# Side-chain replacements in a minibinder against an Acinetobacter tautomerase

The target was a tautomerase from Acinetobacter: MPFVNVKVTGGNEAPTIEQKKQIINGITQLLVTVLNKNPATTMVIIDEVEMDNWGVAGKTTTERRLEAQK

The starting binder was: SLSDKMKKLAEKMAKENGDEVAIIEIEIPYLAVPYQEEIEAKIAAAFAAGKLTATVEPKPGATVTVTANSPSVAKAAVLILRFWMNALREKANQ

Predicted structure:
């Protein structure tokens, strides 16, 4: 029984609702093809995580992006 | 969180059915999308070397993490990573 969680930065960087439908279906079909998993029991979660809520190495993604521009 | 609850549910249902659970977790900030080829190659290499968690940071703010719960699932995770990154790239073109 597959569980797939994907996270992306939120806001204008996140997929649209229509893209999410296509992504969930596509991931489900990939698991059928590659792992022979039952699509009826496949779970897919798309998490949109705001940059201020996404920390790496003790800093937010917002902070790290600003530092990378310097 | 909802993700943690769903993962625990998947593990419970797999155990009840005598089946192995397949767990894939992919964290990709949108800034990572232009670096898709480097990310895919490095994650695939890490999994080929026997790792089940791979982290690639092509630049600050673009750290990608992929986790799979077994070697066979890790192969699927690389394909799902490619699919996911392709979808994010198509959004950027819109």
């Amino acid at each position: 029984m597959p569980f797939v969680n994907v996270k992306v930065t939120g806001g204008n960087e996140a997929p649209t609702i229509e893209q999410k439908k296509q992504i969930i279906n596509g991931i489900t079909q990939l698991l059928v093809t590659v792992l022979n998993k039952n699509p009826a029991t496949t779970m897919v979660i798309i998490d949109e995580v705001e940059m201020d809520n996404w920390g790496v190495a003790g800093k937010t993604t917002t902070e790290r992006r600003l530092e990378a521009q310097k | 969180s909802l993700s943690d609850k769903m993962k625990k549910l998947a593990e419970k249902m797999a155990k009840e059915n005598g089946d192995e659970v397949a767990i894939i977790e992919i964290e990709i900030p949108y800034l990572a999308v232009p670096y898709q080829e480097e990310i895919e190659a490095k994650i695939a290499a890490a999994f080929a070397a026997g790792k089940l968690t791979a982290t690639v940071e092509p630049k600050p703010g673009a750290t990608v993490t992929v986790t799979a719960n077994s070697p066979s699932v890790a192969k699927a995770a690389v394909l799902i990573l490619r699919f996911w990154m392709n979808a994010l790239r198509e959004k950027a073109n819109q």

All structures and effects on binding described here were computed, and none was measured.

1. Carrying S3F, the binder was predicted to attach less firmly than the starting design. Ser3, in its first helix, had only grazed the target's Phe3, Asn5, Ile45 and Asp47, whereas the new ring pressed against Phe3 and Asn5. A bulky nonpolar group may have been a poor match for this partly polar surface. The starting design remained the running best.

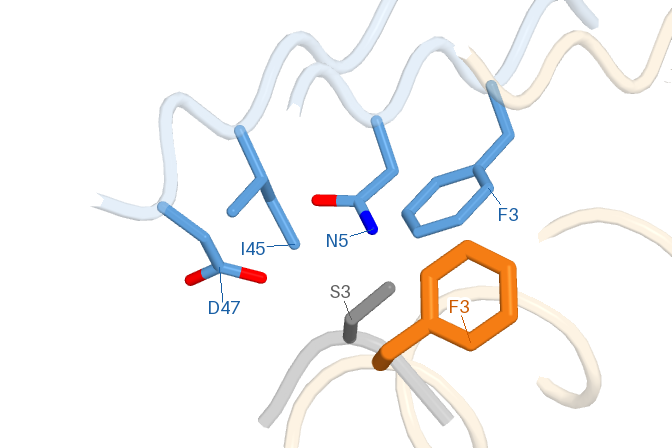
S3F beside the target's Phe3, Asn5, Ile45 and Asp47, with the old side chain in gray, the new one in orange and target residues in blue. Here and below, any dashes link polar atoms that lie close in one sampled model; the text follows the consensus of the predictions, so the two can differ.

2. The mutant with A22D and A87I was a predicted improvement on the running best. In the binder's first strand, Asp22 kept alanine's backbone hydrogen bonds to the target's Met1 and Phe3, gave up packing against Pro2, and added a salt bridge to Lys37 and a further hydrogen bond to Met1. In the third helix, Ala87 had touched only the target's Ile23, while Ile87 also reached Gln19 and Gln22. Either the charge pairing or the wider packing could have helped, since neither replacement was tried alone. Both were carried forward.

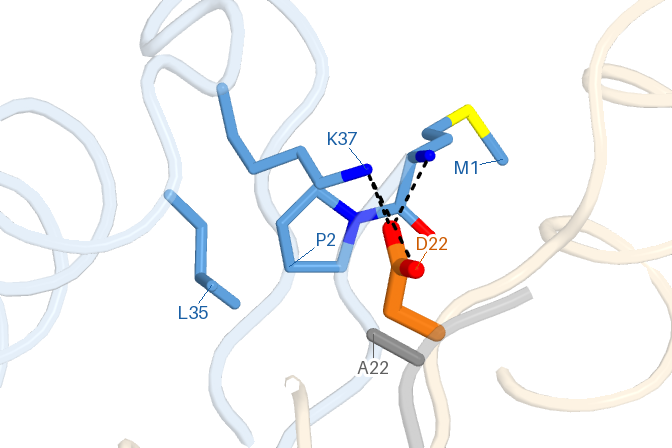
A22D with the target's Met1, Pro2, Leu35 and Lys37.

3. Relative to the running best, Y30E with L31E seemed in the model to leave complex formation unaffected. Both positions lay in the loop after the binder's first strand. Its Leu31 had rested against the target's Arg65, and Glu31 instead formed a salt bridge with Arg64. Glu30 kept tyrosine's backbone hydrogen bond to the target's Thr9 but brought a negative charge close to Glu13. Attraction at one position may have offset repulsion at the other, and the pair was set aside.

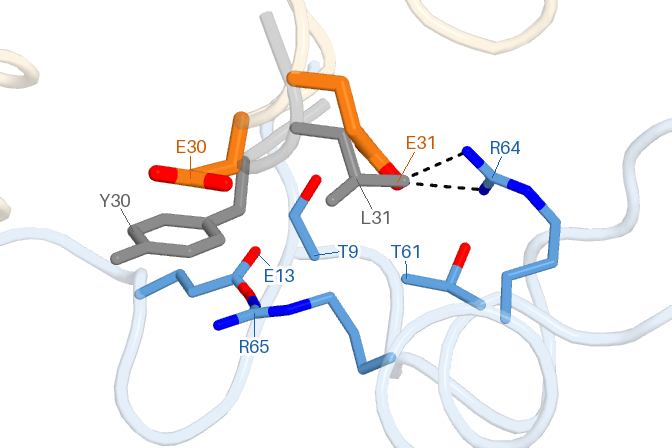
Y30E and L31E with the target's Thr9, Glu13, Arg64 and Arg65.

4. When the binder took on F83Y, its engagement with the target was expected to be preserved. Phe83, in the third helix, had lain across the target's Gln22, Ile23, Gly26 and Ile27. Tyrosine stayed against Ile23 and Gly26 and formed a hydrogen bond to the backbone of Gln22. Exchanging some packing for a polar bond was apparently an even trade, so phenylalanine stayed.

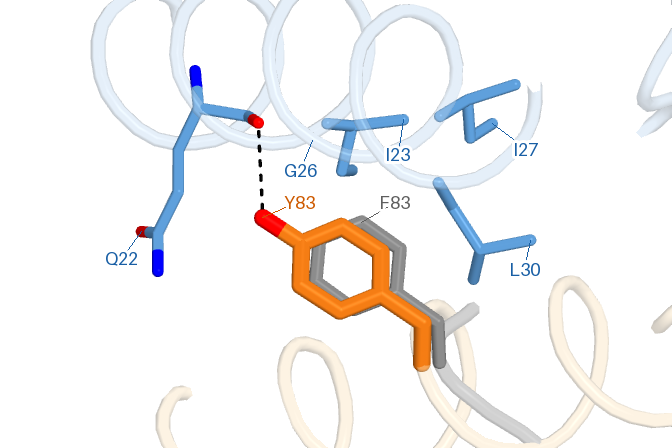
F83Y with the target's Gln22, Ile23, Gly26 and Ile27.

5. With K59H and A76Y, the binder was predicted to attach as firmly as the running best. In a binder loop, His59 settled against the target's Ala68, which lysine had hardly reached. In the third helix, Tyr76 extended alanine's contact with the target's Leu35 to include Leu31. Elsewhere, the binder's Asp22 loosened its contact with the target's Met1, and its Leu79 left the target's Leu30. These losses may have cancelled the gains, and neither replacement was kept.

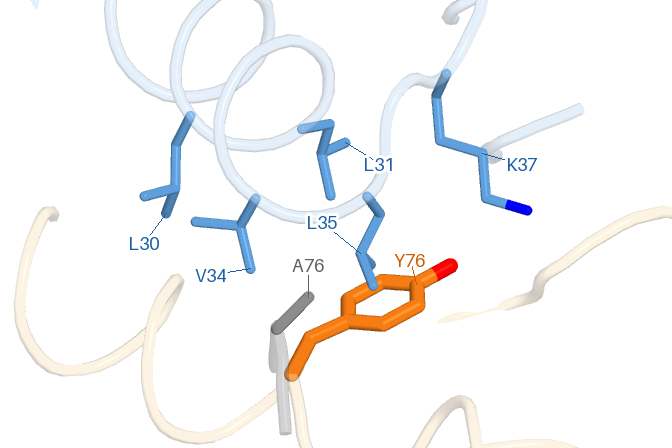
A76Y with the target's Leu30, Leu31, Val34 and Leu35.

6. For E11D with L79K, the prediction was no change from the running best. Position 11, in the binder's first helix, made no lasting target contact with either acidic side chain. In the third helix, Lys79 lay against the target's Leu30 and Val34 just as leucine had. Lysine's carbon chain could plausibly supply that packing while its charged tip stayed in water. The pair was not adopted.

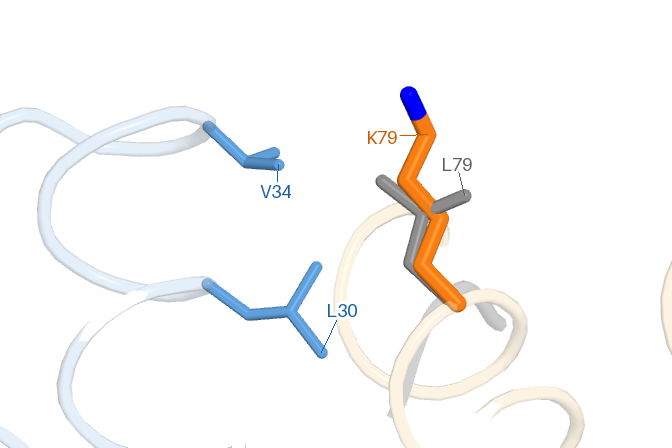
L79K with the target's Leu30 and Val34.

7. Compared with the running best, I26K was predicted to disfavor complex formation. Both residues, in the binder's first strand, made backbone hydrogen bonds with the target's Asn5 and Lys7 and touched Val6, so the contacts did not explain the decline. One possible reason was the cost of holding a charge beside nonpolar Val6. Isoleucine was retained.

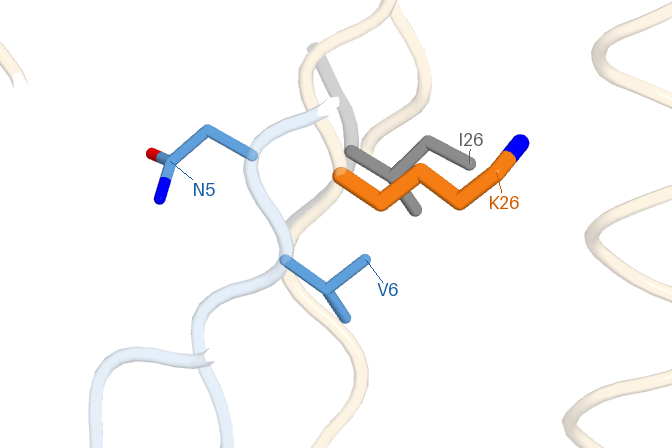
I26K with the target's Asn5 and Val6.

8. Once the binder took on I80K and I87L, its modelled engagement was greatly impaired. Ile80, in the third helix, had nestled among the target's Ile27, Leu30 and Leu31, and lysine placed a charge among the similarly nonpolar Val4, Ile27 and Leu31. Leu87 kept the target's Gln22 and Ile23 but lost Gln19, and the binder's Leu88 lost the target's Pro15. Burial of an unpaired charge was a plausible cause, though the two replacements were not separated. Both were rejected.

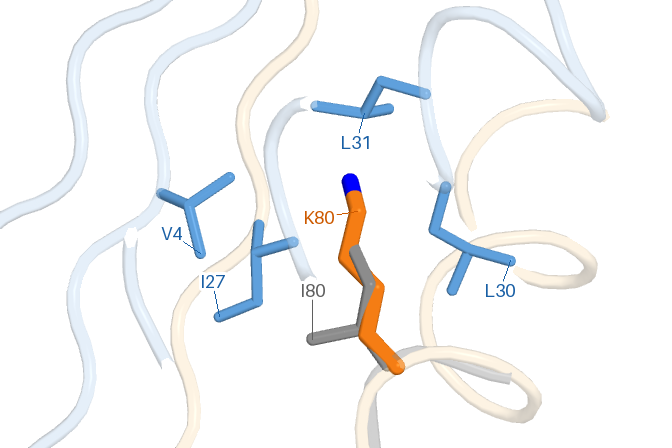
I80K with the target's Val4, Ile27, Leu30 and Leu31.

9. Carrying A10G, the binder was expected to hold the target about as firmly as the running best. Ala10, in the first helix, had touched the target's Phe3, while glycine merely brushed Met1 and Met43. The binder's Met13 also drew away from the target's Met1. These small nonpolar contacts apparently contributed little, but removing them offered no advantage, and alanine stayed.

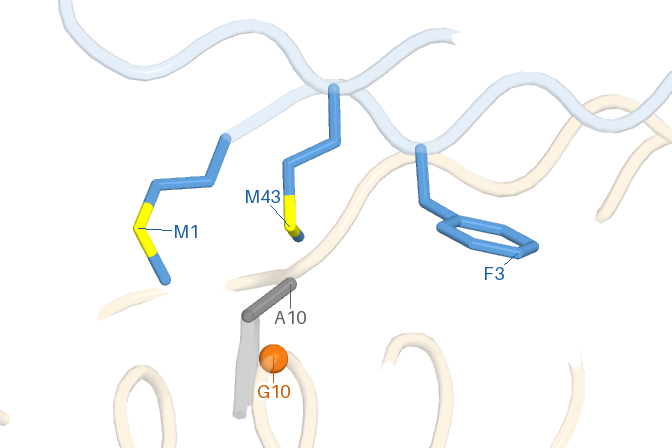
A10G with the target's Met1, Phe3 and Met43.

10. The mutant with I28H and Y30N showed no computed change from the running best. At the end of the binder's first strand, histidine made the same backbone hydrogen bond with the target's Lys7 as isoleucine. In the following loop, Asn30 preserved tyrosine's contacts with the target's Thr9 and Glu13 and added a hydrogen bond to the Glu13 backbone. Reliance on main-chain bonds may have made this stretch tolerant. Neither replacement was carried forward.

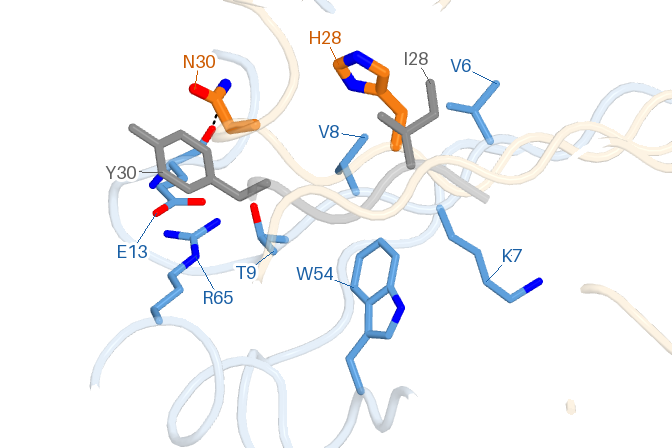
I28H and Y30N with the target's Lys7, Thr9 and Glu13.

11. Relative to the running best, I80M appeared to leave predicted complex formation unaffected. In the binder's third helix, methionine kept isoleucine's contacts with the target's Ile27, Leu30 and Leu31 and also reached Val4. A flexible nonpolar chain seemed to suit this hydrophobic patch as well as a branched one, although its longer reach brought no clear benefit. Ile80 remained.

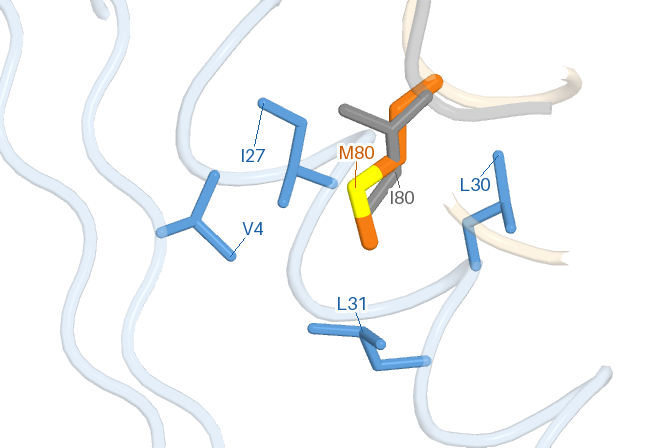
I80M with the target's Val4, Ile27, Leu30 and Leu31.

12. When the binder took on L31E alone, its engagement was predicted to be greatly enhanced. Leucine in this loop had simply leaned on the target's Arg65. Glutamate kept that contact and formed salt bridges with both Arg64 and Arg65, pointing to charge complementarity as the reason. Mutant 3 had been built on the same running best and differed only by Y30E, which therefore appeared to have masked the benefit, perhaps through repulsion from the target's Glu13. L31E joined the running best.

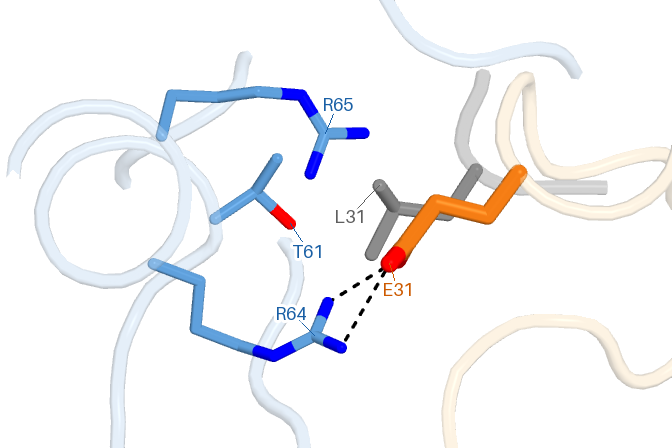
L31E with the target's Thr61, Arg64 and Arg65.

13. With V21R, the binder was predicted to attach less firmly than the new running best. Val21, in the first strand, had only skimmed the target's Met1 and Phe3. Arginine lay against Met1 and formed hydrogen bonds to the backbones of Met1 and Pro2, while the binder's Lys91 lost packing against the target's Ala14. The contacts gave no clear explanation, though a positive charge near the target's amino terminus may have been unfavorable. Valine stayed.

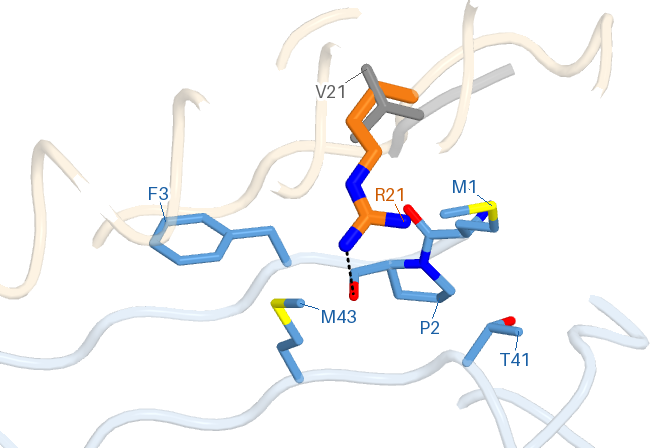
V21R with the target's Met1, Pro2 and Phe3.

14. For K7Y, the computed result was no change from the running best. In the binder's first helix, lysine and tyrosine each rested on the target's Phe3, suggesting that an aromatic ring offered little beyond lysine's carbon chain. Other contacts shifted both ways: the binder's Leu9 reached the target's Met43, for example, while its Asp22 lost packing against the target's Lys37. The replacement was dropped.

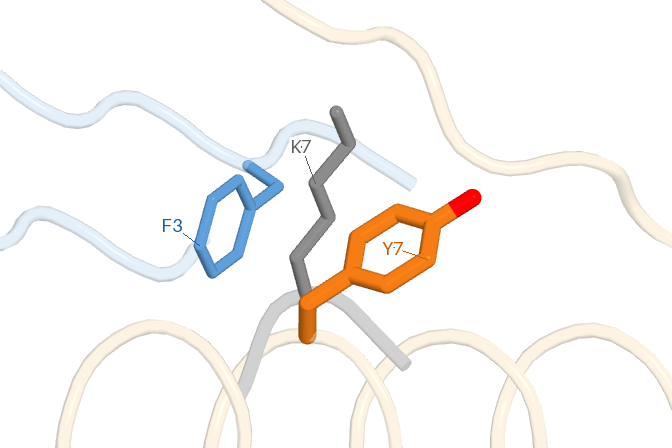
K7Y with the target's Phe3.

15. Compared with the running best, W84I seemed in the model to favor complex formation. Trp84, in the binder's third helix, had spanned the target's Val6, Val8, Pro15, Ile23 and Ile46. Isoleucine covered a smaller patch of Val6, Ile23 and Ile27. Some packing was lost elsewhere, but new hydrogen bonds linked the binder's Ser3, Pro60 and Ile87 to the target's Asn5, Arg64 and Gln19, respectively. The smaller side chain may have let the whole binder seat more comfortably. W84I was carried forward.

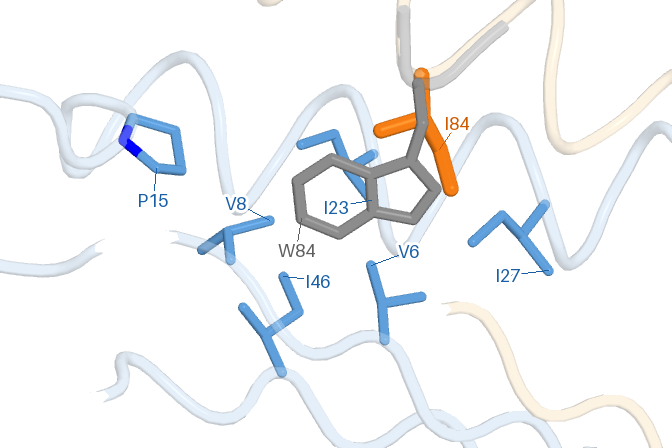
W84I with the target's Val6, Val8, Pro15, Ile23, Ile27 and Ile46.

16. After the binder took on I26A, its predicted engagement was preserved. In the running best, Ile26 no longer pressed against the target's Val6, and alanine maintained the strand's backbone hydrogen bonds to Asn5 and Lys7. The binder's Ile84 and Leu88 lost contact with the target's Ile23 and Pro15, respectively, without evident cost. Bulk seemed dispensable at position 26, but the running best was left unchanged.

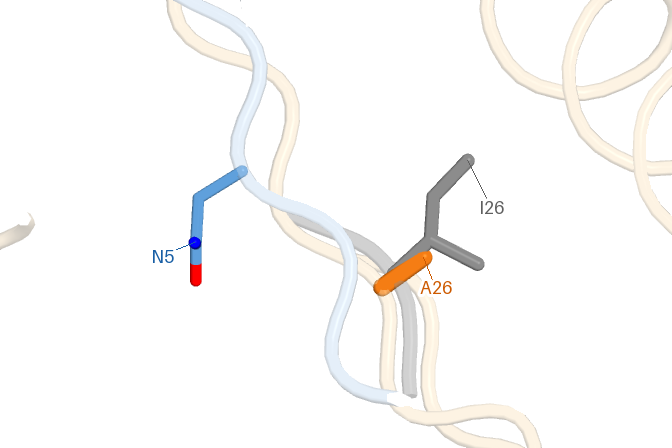
I26A with the target's Asn5.

17. Carrying I26V, the binder was expected to attach with the same firmness as the running best. Valine also preserved the backbone pairing with the target's Asn5 and Lys7, and the binder's Ile84 again lost the target's Ile23. Taken with the alanine and lysine mutants, this suggested that charge mattered more here than the size of a nonpolar side chain, although lysine had been tried on an earlier running best. Ile26 was kept.

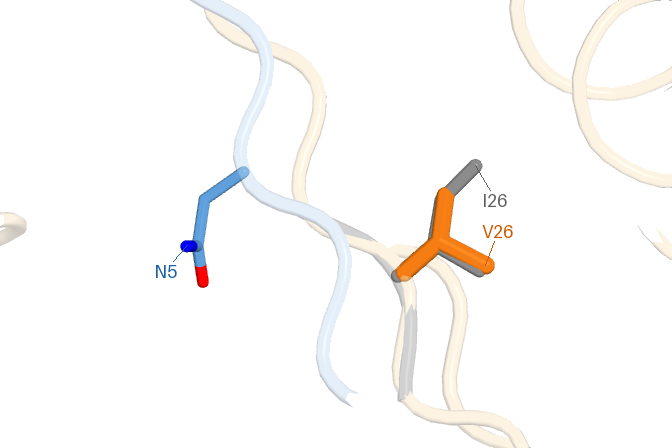
I26V with the target's Asn5.

18. The I28L mutant came out level with the running best in predicted binding. Leucine made the same backbone hydrogen bond from the binder's first strand to the target's Lys7, and the binder's Ile26 regained contact with the target's Val6. As with histidine earlier, the main chain seemed to do the work at position 28. Leucine was not adopted.

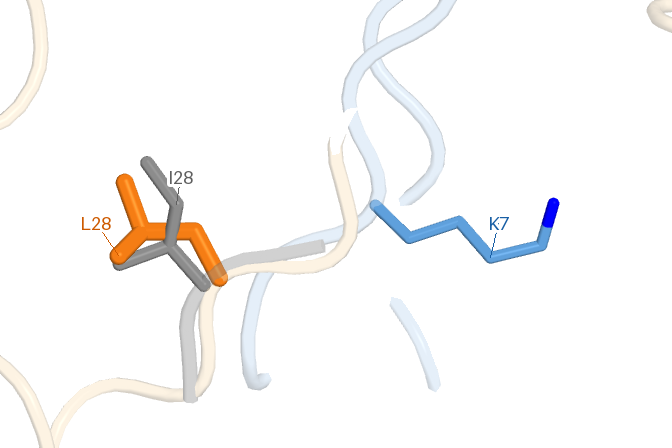
I28L with the target's Lys7.

19. Relative to the running best, T55P with F83H was predicted to leave complex formation unaffected. Position 55, in the binder's second strand, had no persistent target contact before or after. In the third helix, His83 kept phenylalanine's packing against the target's Ile23 and Gly26, reached Leu30, and formed hydrogen bonds to the backbones of Gln22 and Ile23. However, the binder's Pro60 and Leu79 lost their links to the target's Arg64 and Val34, respectively, possibly offsetting those additions. Neither replacement was kept.

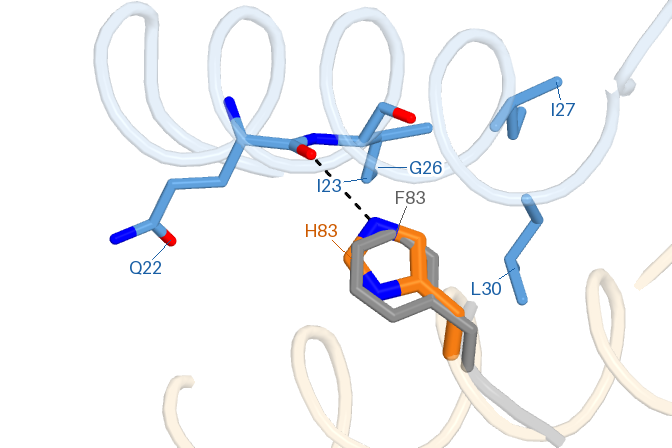
F83H with the target's Gln22, Ile23, Gly26 and Leu30.

The best design overall was mutant 15, which carried A22D, L31E, W84I and A87I. It ranked far above the starting design in predicted binding, and its interface was modelled with confidence.

Its sequence was: SLSDKMKKLAEKMAKENGDEVDIIEIEIPYEAVPYQEEIEAKIAAAFAAGKLTATVEPKPGATVTVTANSPSVAKAAVLILRFIMNILREKANQ

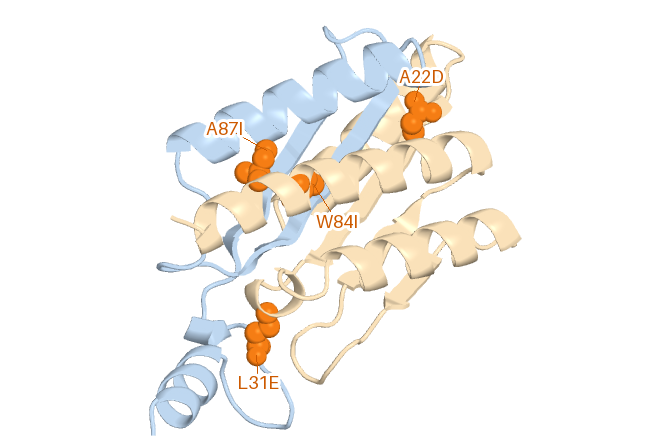
The final complex, with the target in pale blue, the binder in pale orange and the side chains that differ from the start as orange spheres.

Against this target, the predictions favored a binder strand paired with the target's first strand, through backbone hydrogen bonds from binder positions 20, 22, 24, 26 and 28 to the target's Met1, Phe3, Asn5 and Lys7. Side chains had some freedom here: position 26 accepted isoleucine, valine or alanine, and position 28 accepted isoleucine, leucine or, in a double mutant, histidine. Near the ends of this strand, the predictions favored acidic residues facing the target's basic ones. The clearest case was the binder's Glu31 against the target's Arg64 and Arg65. Its Asp22 paired with the target's Lys37, although that gain was shared with Ile87.

In the binder's third helix, the predictions favored nonpolar side chains of moderate size: isoleucine or methionine at 80 against the target's Ile27, Leu30 and Leu31, and isoleucine over tryptophan at 84 against Val6, Ile23 and Ile27. The best design also had isoleucine at 87 and a ring at 83 over the target's Gly26, where phenylalanine, tyrosine and histidine performed similarly.

The predictions argued against phenylalanine at binder position 3, arginine at 21 and lysine at 26. They also disfavored glutamate at 30 alongside Glu31, and probably lysine at 80, which was tried only in a pair. Added contacts alone were a poor guide to predicted binding, which seemed to depend more on matching each side chain's charge and size to the surface it faced.